Substitutions in a minibinder against a glyoxalase-like protein

The target was a glyoxalase-like domain-containing protein from Pseudonocardia sulfidoxydans.

Target sequence: MTARFKDLCADAAEPARVAVFWADVLGLTPERRDGGLHVLLRDGTPWLWVNPVPEPKTVKNRVHLDLVVPGRELPGATRLAEYDVFSVYADPDGNEFCAFDPSPGDPSTEPRAFALCTDSAQPVAAAAWWAARTGARAVPGPDGTPRYLEDVPGLGMTWKFVPVDDPRTGNEFCRFP

Starting binder sequence: MMEEYLRNPRYRKAFEEQDRRYRELDREERRLVDPERSRLHVEPSPDGKTLRVYGIGSPLAAFVEVD

Computed backbone of the complex, before any changes:
């Protein structure tokens, strides 16, 4: 049995605003679906779903995107922090993400997603587990440990496992019965 | 392309800074939030062909297809 990336999902109290924002930033095609859902298509294939929820966001995102954003200017987003080569932003519904300057070797002239980031209390073990199921390569992160996945089928970007302390707040993945 | 970024000391330092930020936010949040609401959950998609990964009270989740 082999797993591959399918799509992302974001909860939003105002899904239309969130969908328009991400469609504009990433050049995706927004479509509405039944039940108030929005889907953002990349080349005709669902990439991000925006689910309507009644409650506002109360916790930080356990999964976030790293983008490359030439110029680091994102109308419609709120800057939460600024660092040397990246800024932390919130989308219109408060979902956090990071926007990086392109490195000198990166020819990008348009915003793009370049990493999916998942909190994990056991990032090396999580990366190994997902590498085994996807066929991806586990490669060293900045700390030298093999917690970044490359070549995840269907993902089109690096999957980073980000170390956090509490295993119950991280990526405890149950096998689907 | 990530390998290119990791070879650049400014970007390697930036990824370390990002990791520190998210670890610190996680610590602060756990002091304020019901642990059950912080757990990630895995369930099948409506079509039965994929696994949904989501956090109760976390607005962004990733889906992974299971063959």
């Amino acid at each position: 049995m082999t797993a591959r990336f399918k799509d992302l999902c974001a909860d939003a109290a105002e899904p239309a605003r969130v969908a328009v924002f991400w469609a504009d930033v990433l050049g995706l095609t927004p479509e509405r679906r039944d039940g108030g859902l929005h889907v953002l298509l990349r080349d005709g294939t669902p990439w991000l779903w925006v689910n309507p929820v009644p409650e506002p966001k109360t916790v930080k995102n356990r999964v976030h995107l790293d983008l490359v954003v030439p110029g680091r200017e994102l109308p419609g987003a709120t800057r939460l922090a600024e660092y040397d080569v990246f800024s932390v932003y919130a989308d219109p519904d408060g979902n956090e993400f990071c926007a990086f300057d392109p490195s000198p070797g990166d020819p990008s002239t348009e915003p793009r997603a370049f990493a999916l980031c998942t909190d994990s209390a056991q990032p090396v073990a999580a990366a190994a587990w997902w590498a085994a199921r996807t066929g991806a390569r586990a490669v060293p992160g900045p700390d030298g440990t093999p917690r970044y996945l490359e070549d995840v089928p269907g993902l089109g970007m690096t999957w980073k496992f980000v170390p956090v302390d509490d295993p119950r707040t991280g990526n405890e993945f149950c096998r689907f019965p | 392309m990530m390998e290119e970024y990791l070879r650049n000391p400014r970007y390697r330092k930036a990824f370390e800074e990002q990791d520190r930020r998210y670890r610190e936010l996680d610590r602060e949040e756990r002091r304020l939030v019901d642990p059950e609401r912080s757990r990630l959950h895995v369930e099948p998609s409506p079509d039965g062909k994929t696994l949904r990964v989501y956090g109760i009270g976390s607005p962004l989740a990733a889906f992974v297809e299971v063959d």

All structures and effects on binding were computed, not measured.

1. Q18E left predicted binding essentially where it was and was not kept. In the binder's second helix, Q18 had hydrogen-bonded to target D66 and K160. Glutamate formed a salt bridge with K160 and a hydrogen bond to target H64, but placed a negative charge beside D66. Attraction and repulsion may have cancelled.

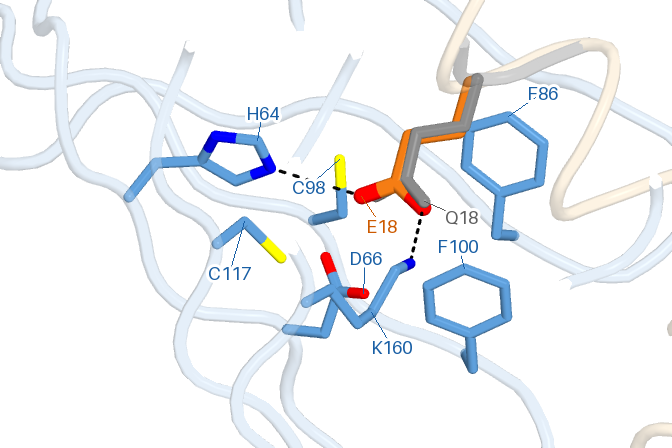
Q18E near target H64, D66 and K160, with the old side chain gray, the new one orange and target residues blue. Throughout, dashed lines are the polar contacts of just the one model drawn; the text goes by what most predictions agree on, which may be fewer bonds.

2. Our calculations indicated that Y5H+D26E disfavored complex formation, and the mutant was discarded. In the binder's first helix, Y5 had lain against target P102, S103, D106 and F114, hydrogen-bonding to S103 and D106. The smaller histidine reached only S103 and F114. In the second helix, E26 touched target V164 as aspartate had. The contacts pointed toward the lost tyrosine, although neither substitution was tested alone.

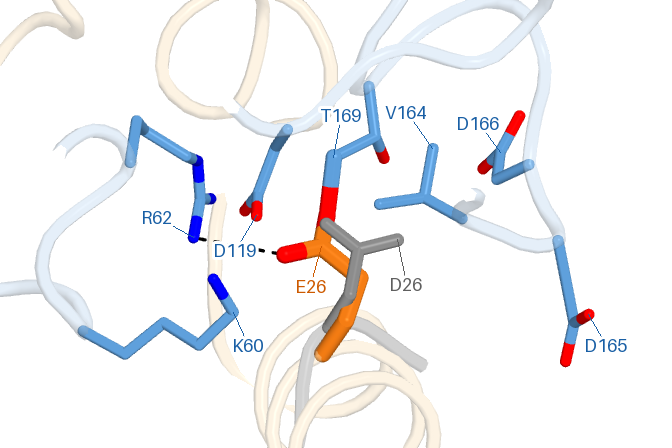
D26E with target K60, D119, V164 and D165.

3. The F63P+E65W mutant was predicted to perform on a par with the best design so far and was not adopted. Both positions lay in the binder's third strand, which paired with a target strand. Proline, lacking an amide hydrogen, lost the backbone bond to target D7 and the contact with C9, but still rested against D7 and L8. W65 lost the backbone bond to target R4 while covering R4 and K6. New packing may have offset the poorer pairing.

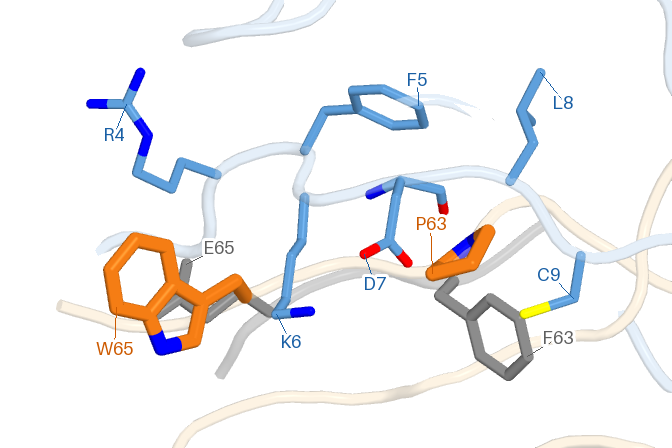
F63P+E65W along target R4 to C9.

4. With S38R, predicted binding rose sharply, and this mutant became the best design so far. In the binder loop after the second helix, S38 had hydrogen-bonded to target R62. Arginine instead lay against R62 and P167, despite sharing the charge of R62. New hydrogen bonds joined binder R39 and G57 to the backbones of target N171 and T58, respectively. The loops may have settled more favorably, but the contacts did not fully explain so large a gain.

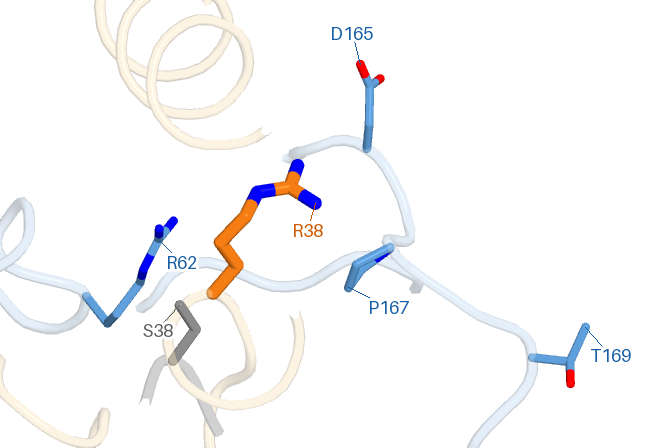
S38R with target R62, D165, P167 and T169.

5. The F63S mutant's modelled grip was looser than before, so phenylalanine stayed. Serine preserved the third strand's backbone bonds to target K6 and D7 but gave up the ring's contact with C9. Since the tolerated proline mutant had retained some packing here, this position seemed to benefit from a nonpolar side chain against the target strand.

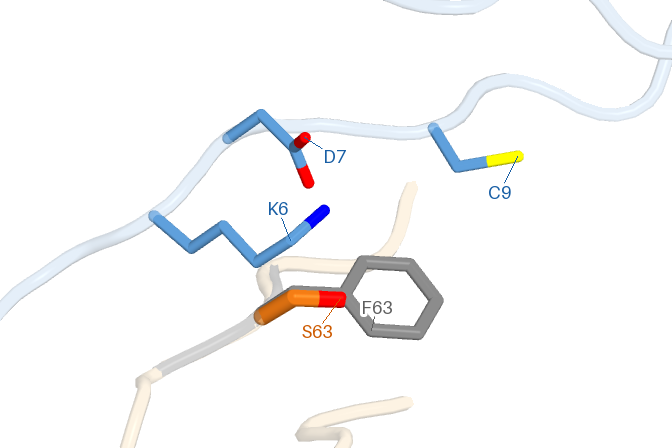
F63S with target K6, D7 and C9.

6. Q18R+V42F pushed predicted binding downward and was set aside. Binder R18 formed a salt bridge with target D66 but approached the positive K160, reversing the conflict seen with glutamate, and lost contact with F100. In the binder's first strand, F42 touched target F173 as well as W130, which valine had already reached. Charge repulsion or added bulk could have been responsible.

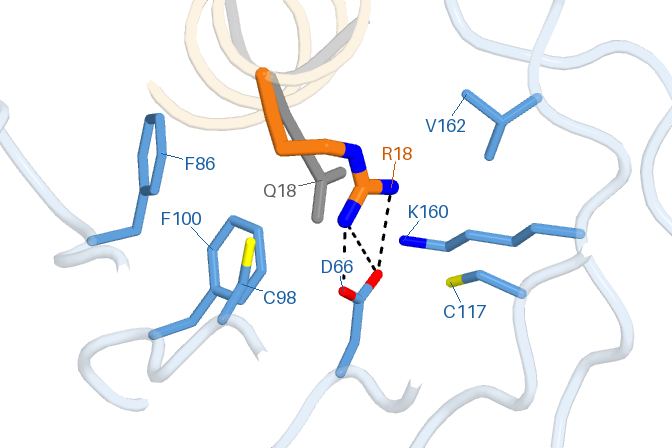
Q18R with target D66, F100 and K160.

7. The calculations indicated that A61R made complex formation less favorable, and it was not kept. In the binder's third strand, A61 had shared a backbone hydrogen bond with target C9. Arginine retained it, packed against C9 and added a salt bridge with target D11. These apparent gains did not explain the result, though a long side chain may have been awkward to accommodate here.

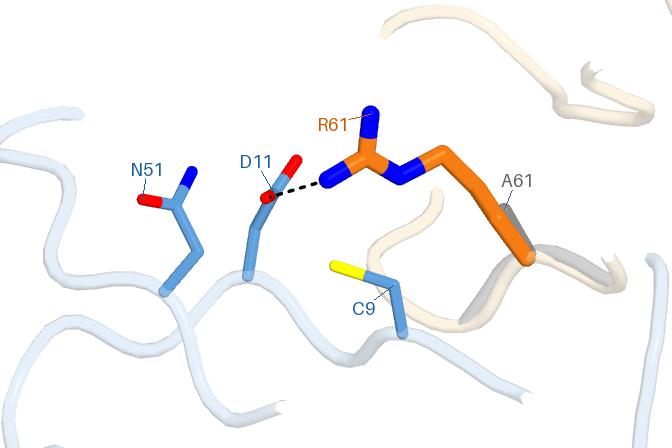
A61R with target C9, D11 and N51.

8. The V42Y mutant was expected to perform worse than the best design so far and was dropped. Like phenylalanine at this first-strand position, tyrosine added target F173 to the contact with W130. However, binder V53 lost its contact with W130, and binder V64 lost target A3. Both mutants with a ring at 42 had fared worse, suggesting that it crowded neighboring side chains.

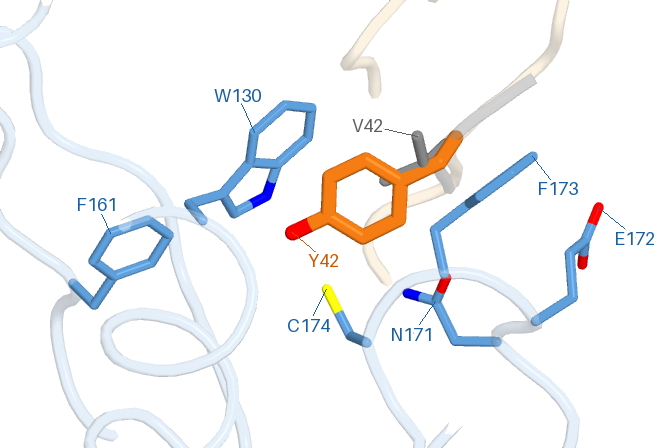
V42Y with target W130, F161 and F173.

9. Computed binding rose with V53I, which was carried forward alongside S38R. In the binder's second strand, valine had touched target W130, whereas isoleucine reached both W130 and W159. Its extra methylene probably filled space against these aromatic rings while preserving the branched shape that suits a strand.

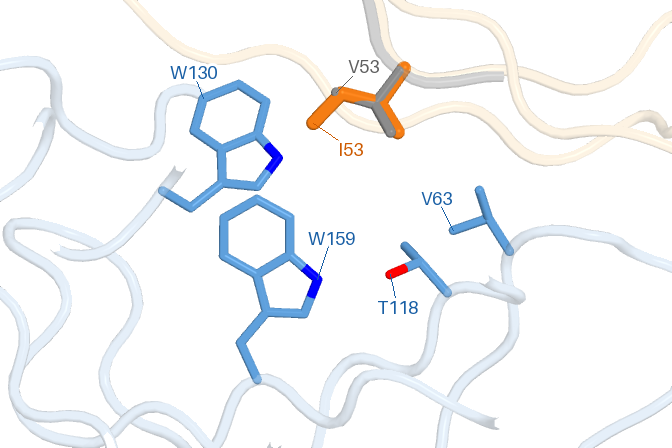
V53I with target V63, T118, W130 and W159.

10. H41Y loosened the predicted grip and was not retained at this step. In the binder's first strand, histidine had only grazed target N171, and tyrosine made no lasting contact. A distant salt bridge between binder E3 and target R137 also disappeared, but the local contacts offered no clear explanation.

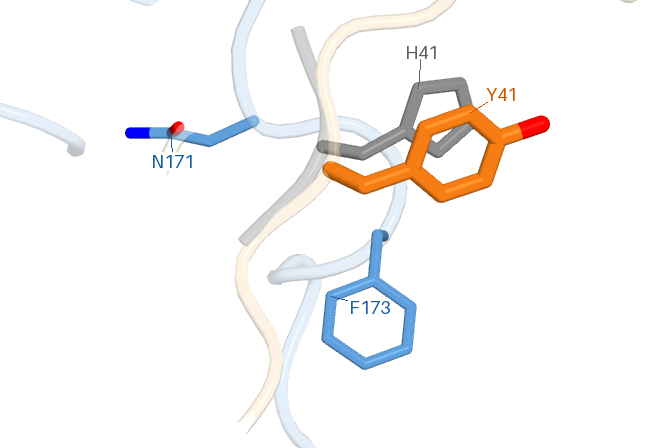
H41Y with target N171 and F173.

11. A61L moved predicted binding downward, so alanine remained. Leucine kept the third strand's backbone bond to target C9 and added side-chain contact with it, while binder R37 lost a hydrogen bond to target R62. Charged and nonpolar replacements had now both been unfavorable, suggesting that small size mattered at 61.

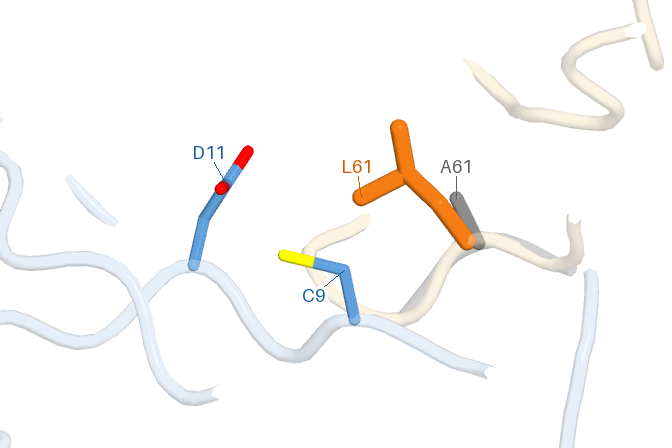
A61L with target C9 and D11.

12. Our calculations indicated that Q18E, now tested with S38R+V53I, was neutral toward complex formation, and glutamine stayed. Binder E18 again bonded to target H64 and K160 and preserved the packing on F86, C98 and F100. Its proximity to the acidic D66 presumably offset the salt bridge once more.

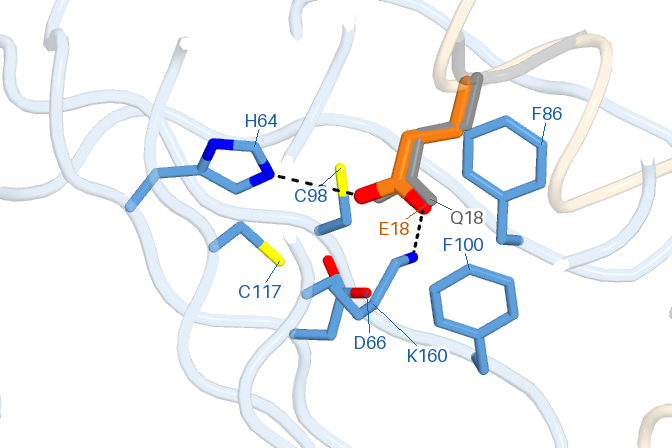
Q18E with target H64, D66, F86 and K160.

13. The M2V+L6I mutant was modelled as roughly equal to the best design so far and was not adopted. In the binder's first helix, V2 kept methionine's contacts with target F114, Y148 and T158 and added a backbone hydrogen bond to E150. I6 kept leucine's contacts with target P142 and Y148 and added G141. This surface appeared to accept different aliphatic shapes.

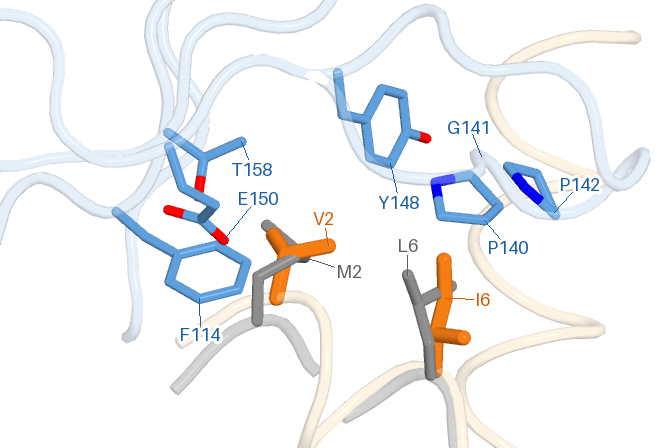
M2V+L6I with target F114, P142, Y148 and T158.

14. With E3D, predicted binding stayed level, and the substitution was not kept. In the binder's first helix, glutamate had formed a salt bridge with target R137, whereas the shorter aspartate made no persistent contact. That bridge evidently contributed little.

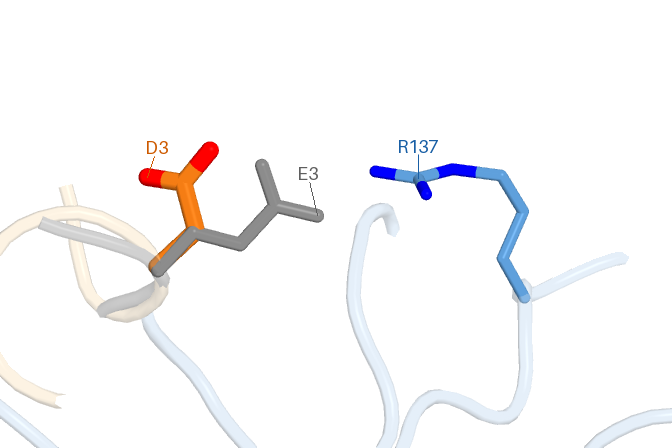
E3D with target R137.

15. The E4P mutant's computed grip was about as tight as before, and glutamate remained. Binder E4 had hydrogen-bonded to target S103 and touched G105, and proline did neither. Those contacts seemed dispensable, and proline is often tolerated in a helix's first turn, where this residue sat.

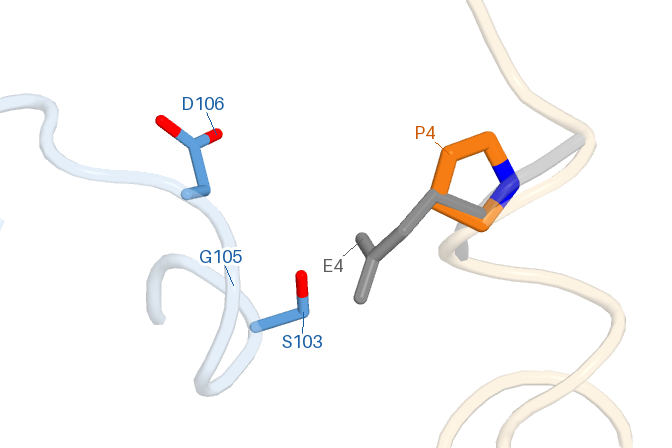
E4P with target S103, G105 and D106.

16. Y22R+H41Y pushed predicted binding upward, and both substitutions were carried forward. In the binder's second helix, Y22 had packed against target K60, H64 and C98. Arginine exchanged C98 for V162, formed salt bridges with target E96 and D119, and hydrogen-bonded to H64 and the N61 backbone. It lay near the positive K60, which gained a salt bridge with binder D26. In the first strand, Y41 merely brushed target E172. Because H41Y alone had been unfavorable in the same background, the gain probably came from R22 engaging the acidic residues.

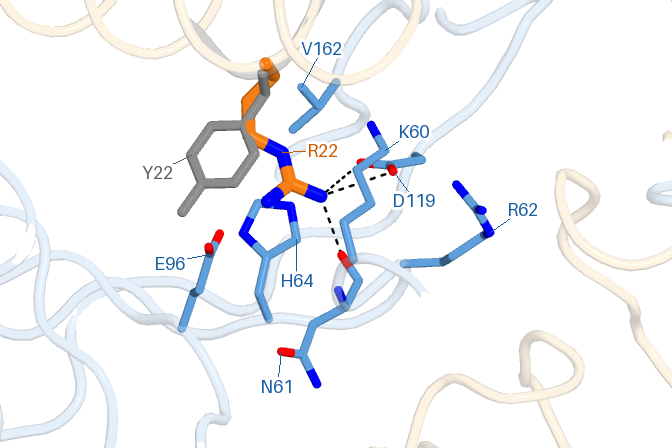
Y22R with target K60, N61, H64, E96 and D119.

17. The calculations indicated that E43I disfavored complex formation, and it was discarded. In the binder's first strand, glutamate had made no stable target contact, whereas isoleucine touched target F176. Meanwhile, binder R22 lost its hydrogen bond to target H64, and binder L25 lost target K60. These distant changes may have outweighed the new contact, but their link to the substitution was unclear.

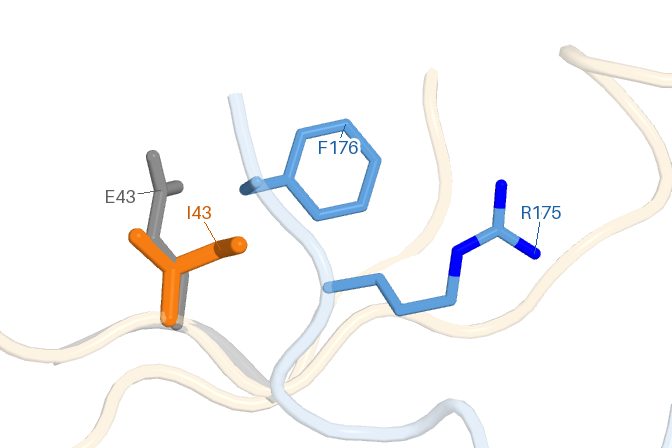
E43I with target R175 and F176.

The best design overall carried Y22R+S38R+H41Y+V53I. Its modelled interface was confident, and it was predicted to bind far better than the starting design.

Final binder sequence: MMEEYLRNPRYRKAFEEQDRRRRELDREERRLVDPERRRLYVEPSPDGKTLRIYGIGSPLAAFVEVD

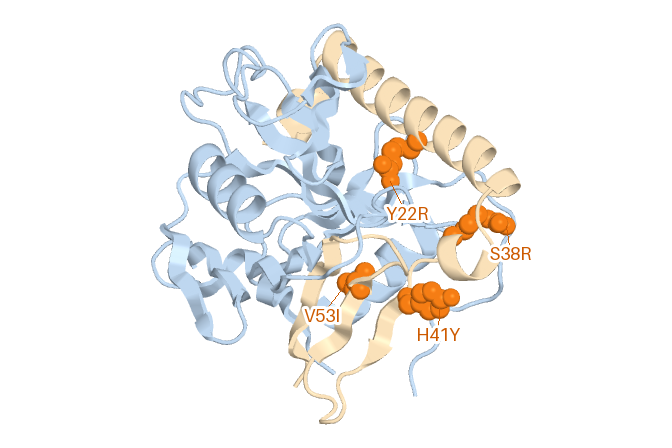
The final complex, with the target pale blue, the binder pale orange and side chains that differ from the start as orange spheres.

The predictions favored a binder that combined helical packing with strand pairing. Binder Y5, Y11 and F15 covered the target surface around F100, S103 and F114, although only the first was varied. The third strand paired with target residues between T2 and C9, where the models preferred a small alanine at binder 61 and nonpolar packing at 63. Against target W130 and W159, they favored isoleucine at binder 53, with a compact valine at 42 beside W130.

Among polar positions, the predictions most clearly favored arginine at binder 38, which in the final model formed a salt bridge with target D166. Arginine also appeared to suit binder 22, facing target E96 and D119. At binder 18, between the opposite charges of target D66 and K160, neutral glutamine was sufficient and glutamate offered no advantage. Binder positions 2, 3, 4 and 6 tolerated the substitutions tried, and Y41 had no demonstrated benefit of its own. The predictions argued against larger side chains at 61, rings at 42, serine at 63, isoleucine at 43 and, less certainly, histidine at 5 and arginine at 18.